# Side-chain choices in a minibinder for a YncE family protein

Our target is a YncE family protein from Paraburkholderia.

Target sequence: MPIDHATHRLFVNMRDKNEVGVIDLRTRRLTAVWQVPGPSRNSAMAFDSKSGRLFIGARDPGKLYVMNASDGSIIQSLDIVNTSDDMAVDPAHHHLYITGSTGLDVVDPVGADQYAVKQHVDTFGGKTSVYIPSLQRFYVVHTKGRDAAMAGLQVFSVR

Starting minibinder: SLELKKEGVFVTQKEVLEAFKKESKGKITKEYFNLALKLARGLSKLSPDFNFEEIKKELEKMLQ

Predicted complex (target, then binder):
């Protein structure tokens, strides 16, 4: 559940309703409910405070919605990995990492209010991932699959 | 722009623990511990060759 510390807001992903709830942390009241397009269920969410963007993953088919965190308007939608479960933003470079059943997508800003998938990495069905900025390392659990002999941990450097 | 470059794949519990130990230089923060536990749980759900409780115990030694 991402927090916008500057405005004291908590974003809650209401995945069974295709909604994002906005909670004022000072009053603990729900102040807004924003709609996420269907029919795919929303799953993972990340917030980039510097851009004011809320990123919402939707599962099947895999979609990424880029939302204006000021009013909940949808700025963009793009196709991403299916069944997305993990999402991380690099606040220094605004890279978005999205891990789902069909791999890992790296999503970058490419213009004003525009994002694109810049890299896709096969994870062999692994959906658990962790980004560690202090080490500049990205880790993905992968499963034993058609092109992978064993379950294991993939390690990536961020360059 | 930054790219992800694959550095390796670790397929045994021993290799994964050694990787965590090497990346942390043998001493880990609580934040790193929680992230490593997330990875360990993911691995243990996929294969009995990864024992979550054993990995957790080894990671706990590194907090001290």
């Amino acid at each position: 559940m991402p927090i916008d510390h500057a405005t004291h807001r908590l974003f809650v992903n209401m995945r069974d309703k295709n909604e994002v709830g906005v909670i004022d942390l000072r009053t603990r009241r729900l102040t807004a409910v924003w709609q996420v397009p269907g029919p795919s269920r929303n799953s993972a969410m990340a917030f980039d405070s510097k851009s004011g963007r809320l990123f919402i993953g939707a599962r099947d088919p895999g979609k990424l919605y880029v939302m204006n965190a000021s009013d909940g308007s949808i700025i963009q939608s793009l196709d991403i990995v299916n069944t997305s479960d993990d999402m991380a933003v690099d606040p220094a470079h605004h890279h978005l990492y999205i891990t789902g059943s069909t791999g890992l997508d790296v999503v970058d800003p490419v213009g004003a209010d525009q994002y694109a998938v810049k890299q896709h990495v096969d994870t062999f069905g692994g959906k658990t991932s962790v980004y560690i900025p202090s080490l500049q390392r990205f880790y993905v659990v992968h499963t034993k699959g058609r092109d992978a002999a064993m379950a294991g941990l993939q390690v990536f450097s961020v360059r | 722009s930054l790219e992800l470059k694959k550095e390796g794949v670790f397929v045994t519990q021993k290799e994964v623990l050694e990787a965590f130990k090497k990346e942390s230089k043998g001493k880990i923060t609580k934040e790193y511990f929680n992230l490593a536990l997330k990875l360990a749980r993911g691995l243990s759900k996929l294969s009995p060759d990864f024992n979550f409780e054993e990995i957790k115990k080894e990671l706990e030694k590194m907090l001290q």

Every structure and binding effect here is predicted, not measured.

## 1. D49E

We begin with D49E, and the predicted bond with the target is about as strong as in the starting design. Neither acid makes lasting contact from this binder loop, so the extra length appears to reach nothing useful. The start remains the incumbent, our best design so far.

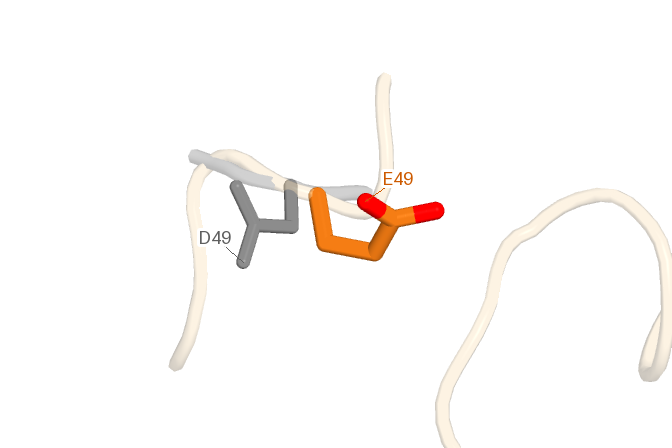
D49E, with the old side chain gray and the new one orange; target residues, blue in other close-ups, are too distant to draw. These views use one predicted model apiece and draw its polar contacts as dashes; the text counts only contacts that most of the models share.

## 2. E23D

Our calculations indicate that E23D favors complex formation. In the binder's first helix, the shorter acid keeps the salt bridge to target R137 and adds a hydrogen bond to target Y139. Binder F20 and Y32 also engage that tyrosine, so a closer local fit may explain the gain. We carry D23 forward.

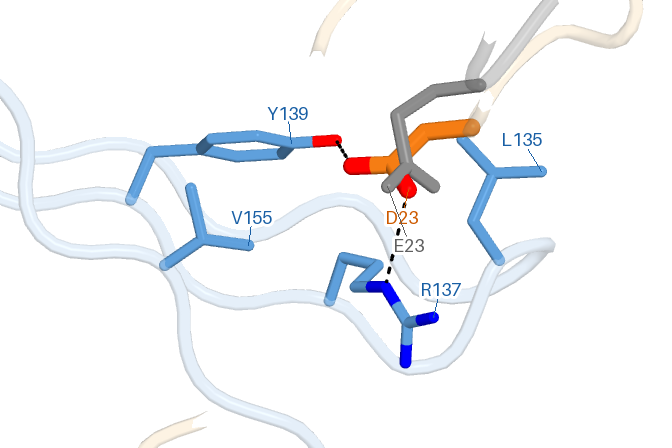
E23D beside target R137 and Y139.

## 3. F10T and D23A

Now pair F10T with D23A: this variant is predicted to bind far less strongly than the incumbent. On the binder's strand, threonine keeps the backbone hydrogen bond to target L153 but loses the ring's packing against target V155. Alanine gives up target R137 and Y139. Either loss could matter, and we cannot separate them here.

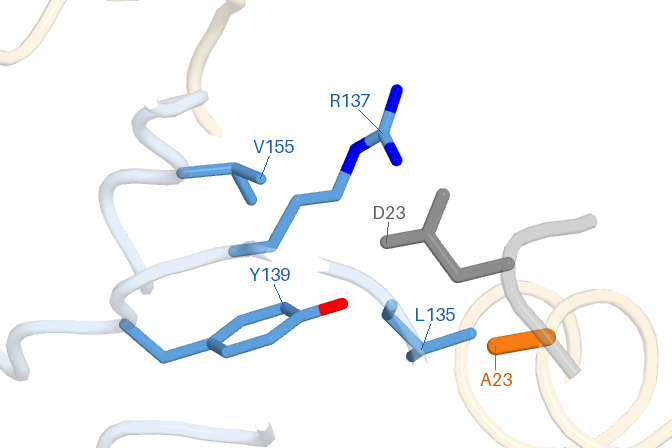
D23A with target L135, R137 and Y139.

## 4. K5Y and V11F

With K5Y and V11F, the modelled association is about as strong as the incumbent's. Tyrosine removes a positive strand charge near target R159. In the following loop, phenylalanine reaches target H142 and G152 as well as M150, which valine already touches. Both sound helpful, yet together they bring no clear gain, and we keep neither.

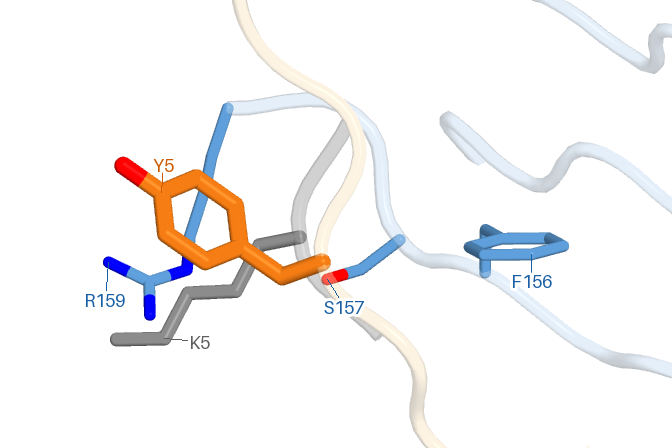
K5Y near target S157 and R159.

## 5. L2F

L2F is roughly neutral toward complex formation in our calculations. Near the binder's N-terminus, the ring keeps leucine's contact with target H95 and adds V158, while binder L4 loses target F138. This may simply redistribute the packing, and the incumbent stays.

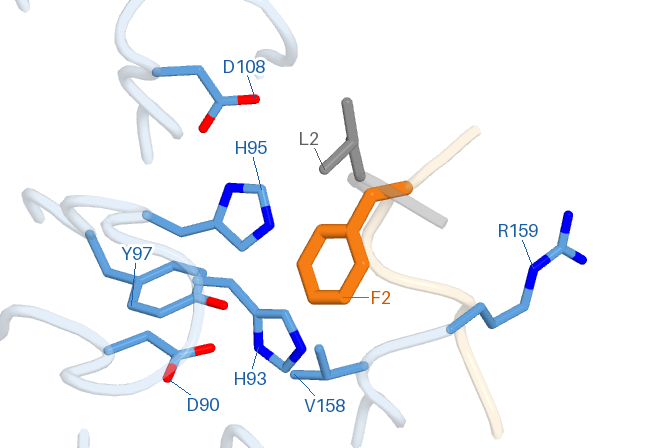
L2F among target residues including H95 and V158.

## 6. S1E and F20Y

Next we assess S1E with F20Y, and predicted binding is weaker than the incumbent's. The binder's first residue only grazes target R159 either way. In the first helix, Y20 retains target L153 but loses Y139, and binder Y32 loses its hydrogen bond to that same tyrosine. The added hydroxyl may disturb this cluster, although neither replacement is tested alone.

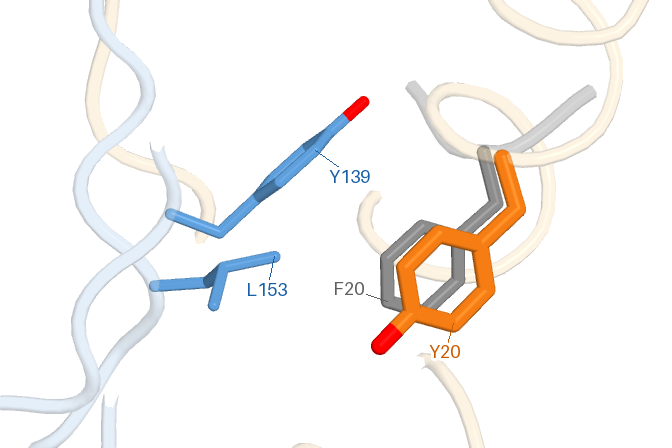
F20Y beside target Y139 and L153.

## 7. D23Y

In the D23Y variant, the computed binding strength roughly matches the incumbent's. Tyrosine lies against target R137 and V155, giving up both the salt bridge and the hydrogen bond to target Y139. So an acid is apparently optional here, perhaps because aromatic packing compensates. We retain D23.

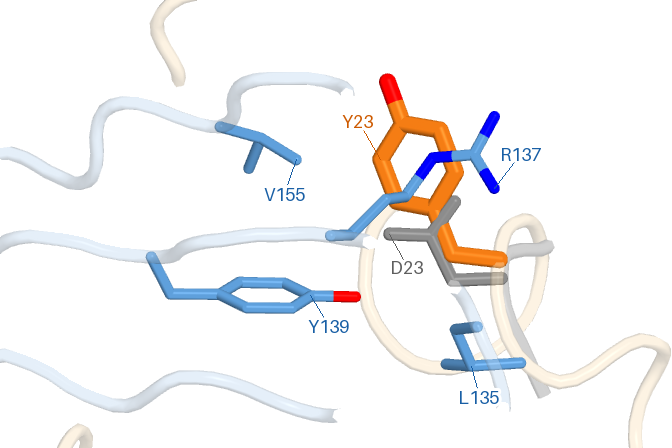
D23Y with target R137, Y139 and V155.

## 8. L2I

Our calculations find that L2I makes little difference to complex formation. Where leucine touches target H95, isoleucine also touches V158 and R159. Again, extra contact from this loop position buys nothing evident, and leucine stays.

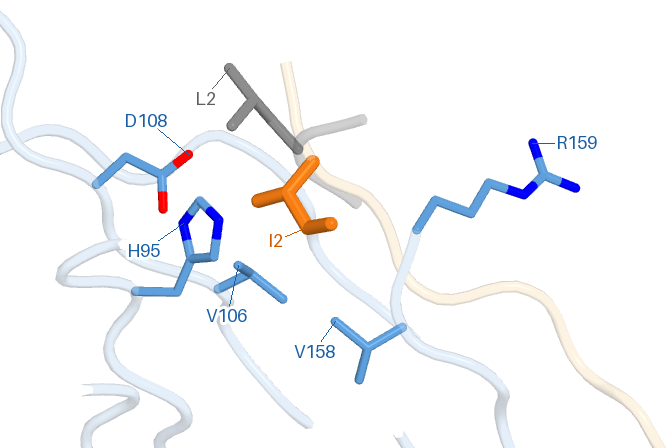
L2I near target H95, V158 and R159.

## 9. E3K

What about reversing a charge with E3K? This variant is predicted to bind more strongly than the incumbent. Glutamate, in the binder's N-terminal loop, offers only a backbone hydrogen bond to target R159. Lysine keeps it, lays its long chain against target H95, V106 and K118, and forms a salt bridge with target D108. Its backbone also bonds to target Q119.

Complementary charge and added packing plausibly work together. K3 joins D23 in the incumbent.

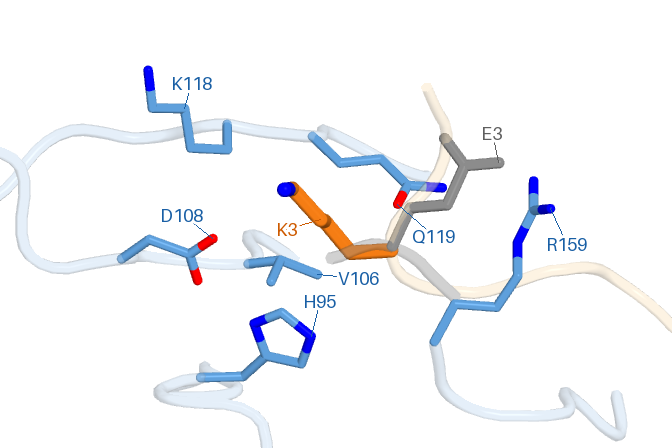
E3K with target H95, V106, D108, K118 and Q119.

## 10. K3H and L43K

With K3H and L43K, the predicted bond with the target is far weaker than in the incumbent. Histidine trades the salt bridge to target D108 for a hydrogen bond and loses target K118. In the binder's second helix, K43 still meets target V141 and G152 and adds a hydrogen bond to the backbone of target A151. Putting charge in leucine's nonpolar seat could be costly, but both replacements may contribute.

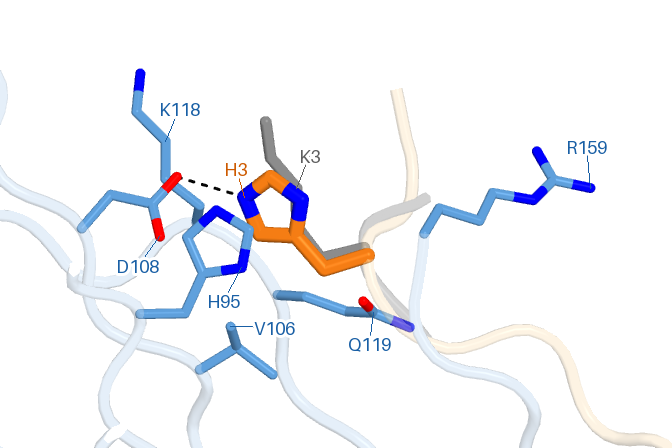
K3H beside target H95, V106 and D108.

## 11. F10N

F10N strongly disfavors complex formation in our calculations. Phenylalanine rests against target V155 while its backbone pairs with target L153; asparagine sustains neither contact. This time the replacement stands alone, so we can say that binder position 10 matters. Its large hydrophobic ring probably helps seat the strand.

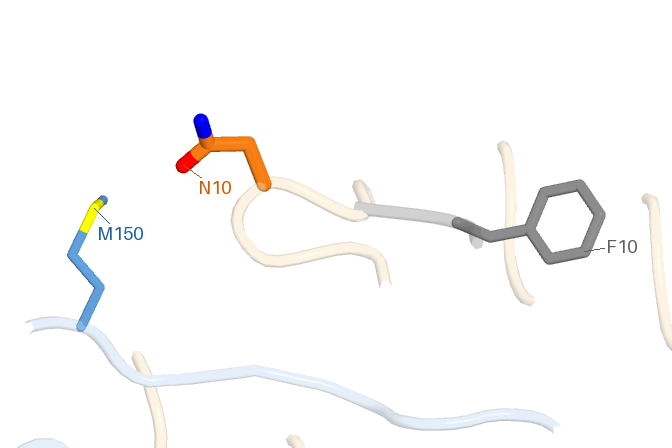
F10N near target M150, with the old binder overlaid on the new pose.

## 12. L39Y and L43F

We turn to L39Y with L43F, a variant expected to bind far less strongly than the incumbent. In the second helix, binder L39 fits against target S129, V130, Y139 and L153, and binder L43 against target V141 and G152. The variant cannot be placed reliably on the target, so we have no new contacts to interpret. One or both rings may be too bulky.

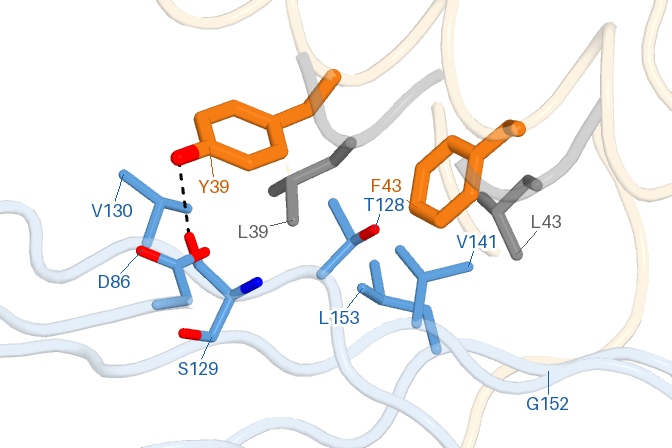
L39Y and L43F with target V130, V141, G152 and L153.

## 13. L35F

In the L35F variant, modelled binding is about as strong as the incumbent's. One helical turn from binder L39, phenylalanine covers target V130 and I132 just as leucine does. This site seems to have room for a ring without rewarding it, so we keep leucine.

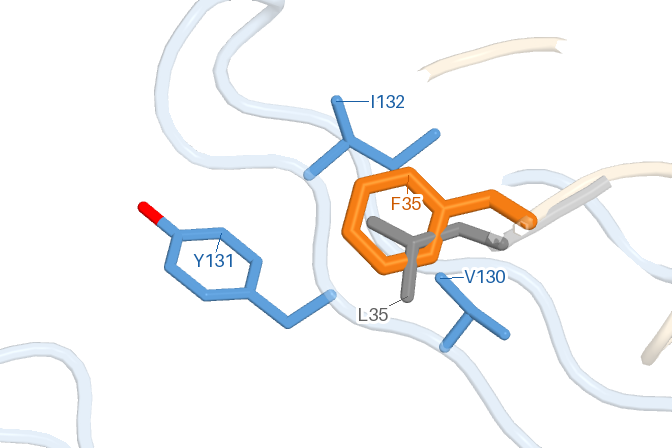
L35F beside target V130 and I132.

## 14. L2E and Y32N

Together, L2E and Y32N favor complex formation in our calculations. Binder L2 now rests on target Q119, whereas glutamate only brushes that residue and target R159. In the second helix, asparagine exchanges tyrosine's packing against target I132 and L135 for a hydrogen bond to target S134.

Notice the neighbors: binder F20 leaves target L153 and takes over I132 and L135, while binder S24 also meets target L135. The smaller residue may let the first helix settle onto this patch, though the gain belongs to the pair. We carry both forward.

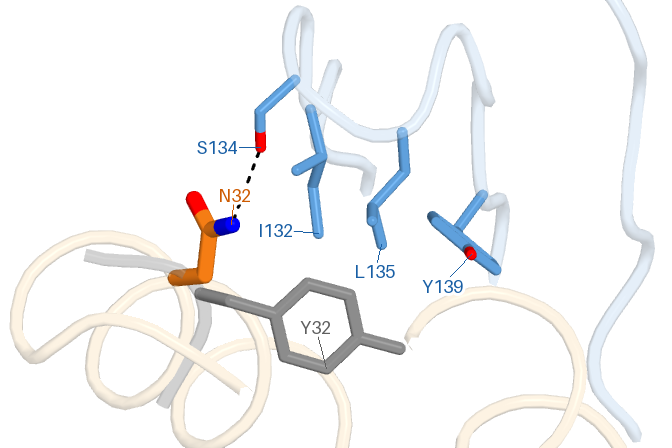
Y32N with target I132, S134 and L135.

## 15. E2Q

When we assess E2Q, the variant is predicted to bind about as strongly as the incumbent. Glutamine lies against target Q119, which glutamate only skims. The negative charge at this loop position thus seems unimportant, and E2 stays.

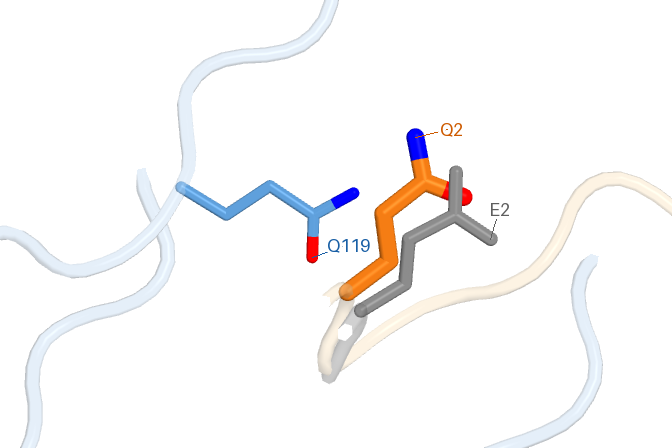
E2Q next to target Q119.

## 16. L4I

With L4I, the computed association is about as strong as the incumbent's. At the start of the binder's strand, both isomers nestle among target Y97, L104, V106, F156 and V158, with isoleucine swapping target F138 for V121. This hydrophobic pocket apparently accepts either shape, and we keep leucine.

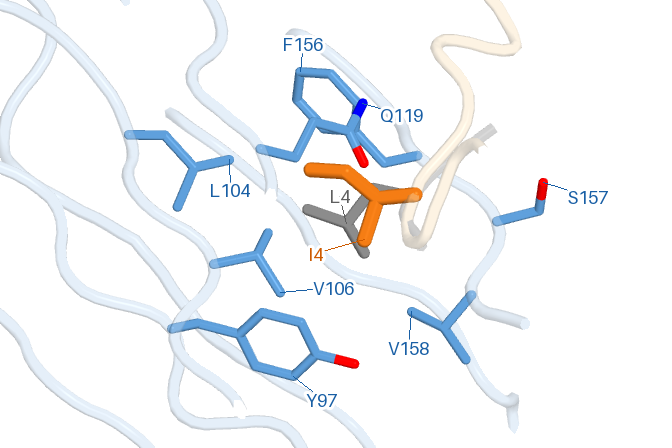
L4I among target Y97, L104, V106, F156 and V158.

## What this target wants from a binder

Our best design carries L2E, E3K, E23D and Y32N. It is predicted to bind far better than the start, with a confidently modelled interface.

Final sequence: SEKLKKEGVFVTQKEVLEAFKKDSKGKITKENFNLALKLARGLSKLSPDFNFEEIKKELEKMLQ

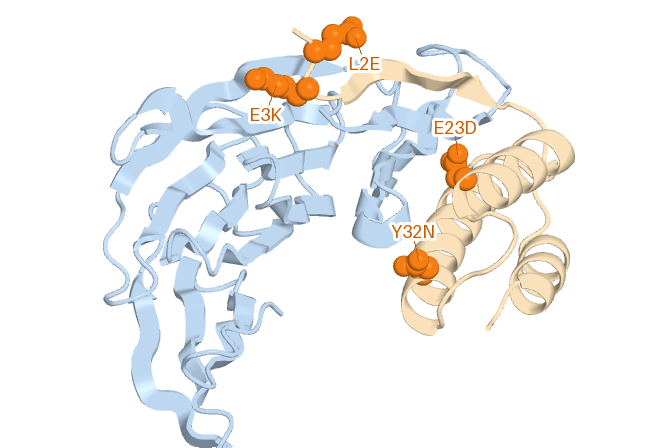
The final complex, with the target pale blue, the binder pale orange and side chains that differ from the start as orange spheres.

The predictions favor a binder strand that pairs its backbone with target L153, V155 and S157 and is hydrophobic at both ends: leucine or isoleucine at position 4, and phenylalanine at 10. Just ahead of it, they prefer lysine at 3, facing target D108.

On the binder's helices, they favor keeping F20, L39 and L43 against largely nonpolar target surface, with aspartate or tyrosine at 23 beside target R137. Asparagine at 32, bonding to target S134, is favored at least alongside the change at position 2. Binder K38 forms a salt bridge with target D86, though no variant tests it.

Binder positions 2, 35 and 49 tolerate the replacements tried. The predictions argue against a small polar residue at 10. From paired replacements only, they also caution against a hydroxyl on the ring at 20, a charge at 43, and aromatic bulk at 39 and 43 together.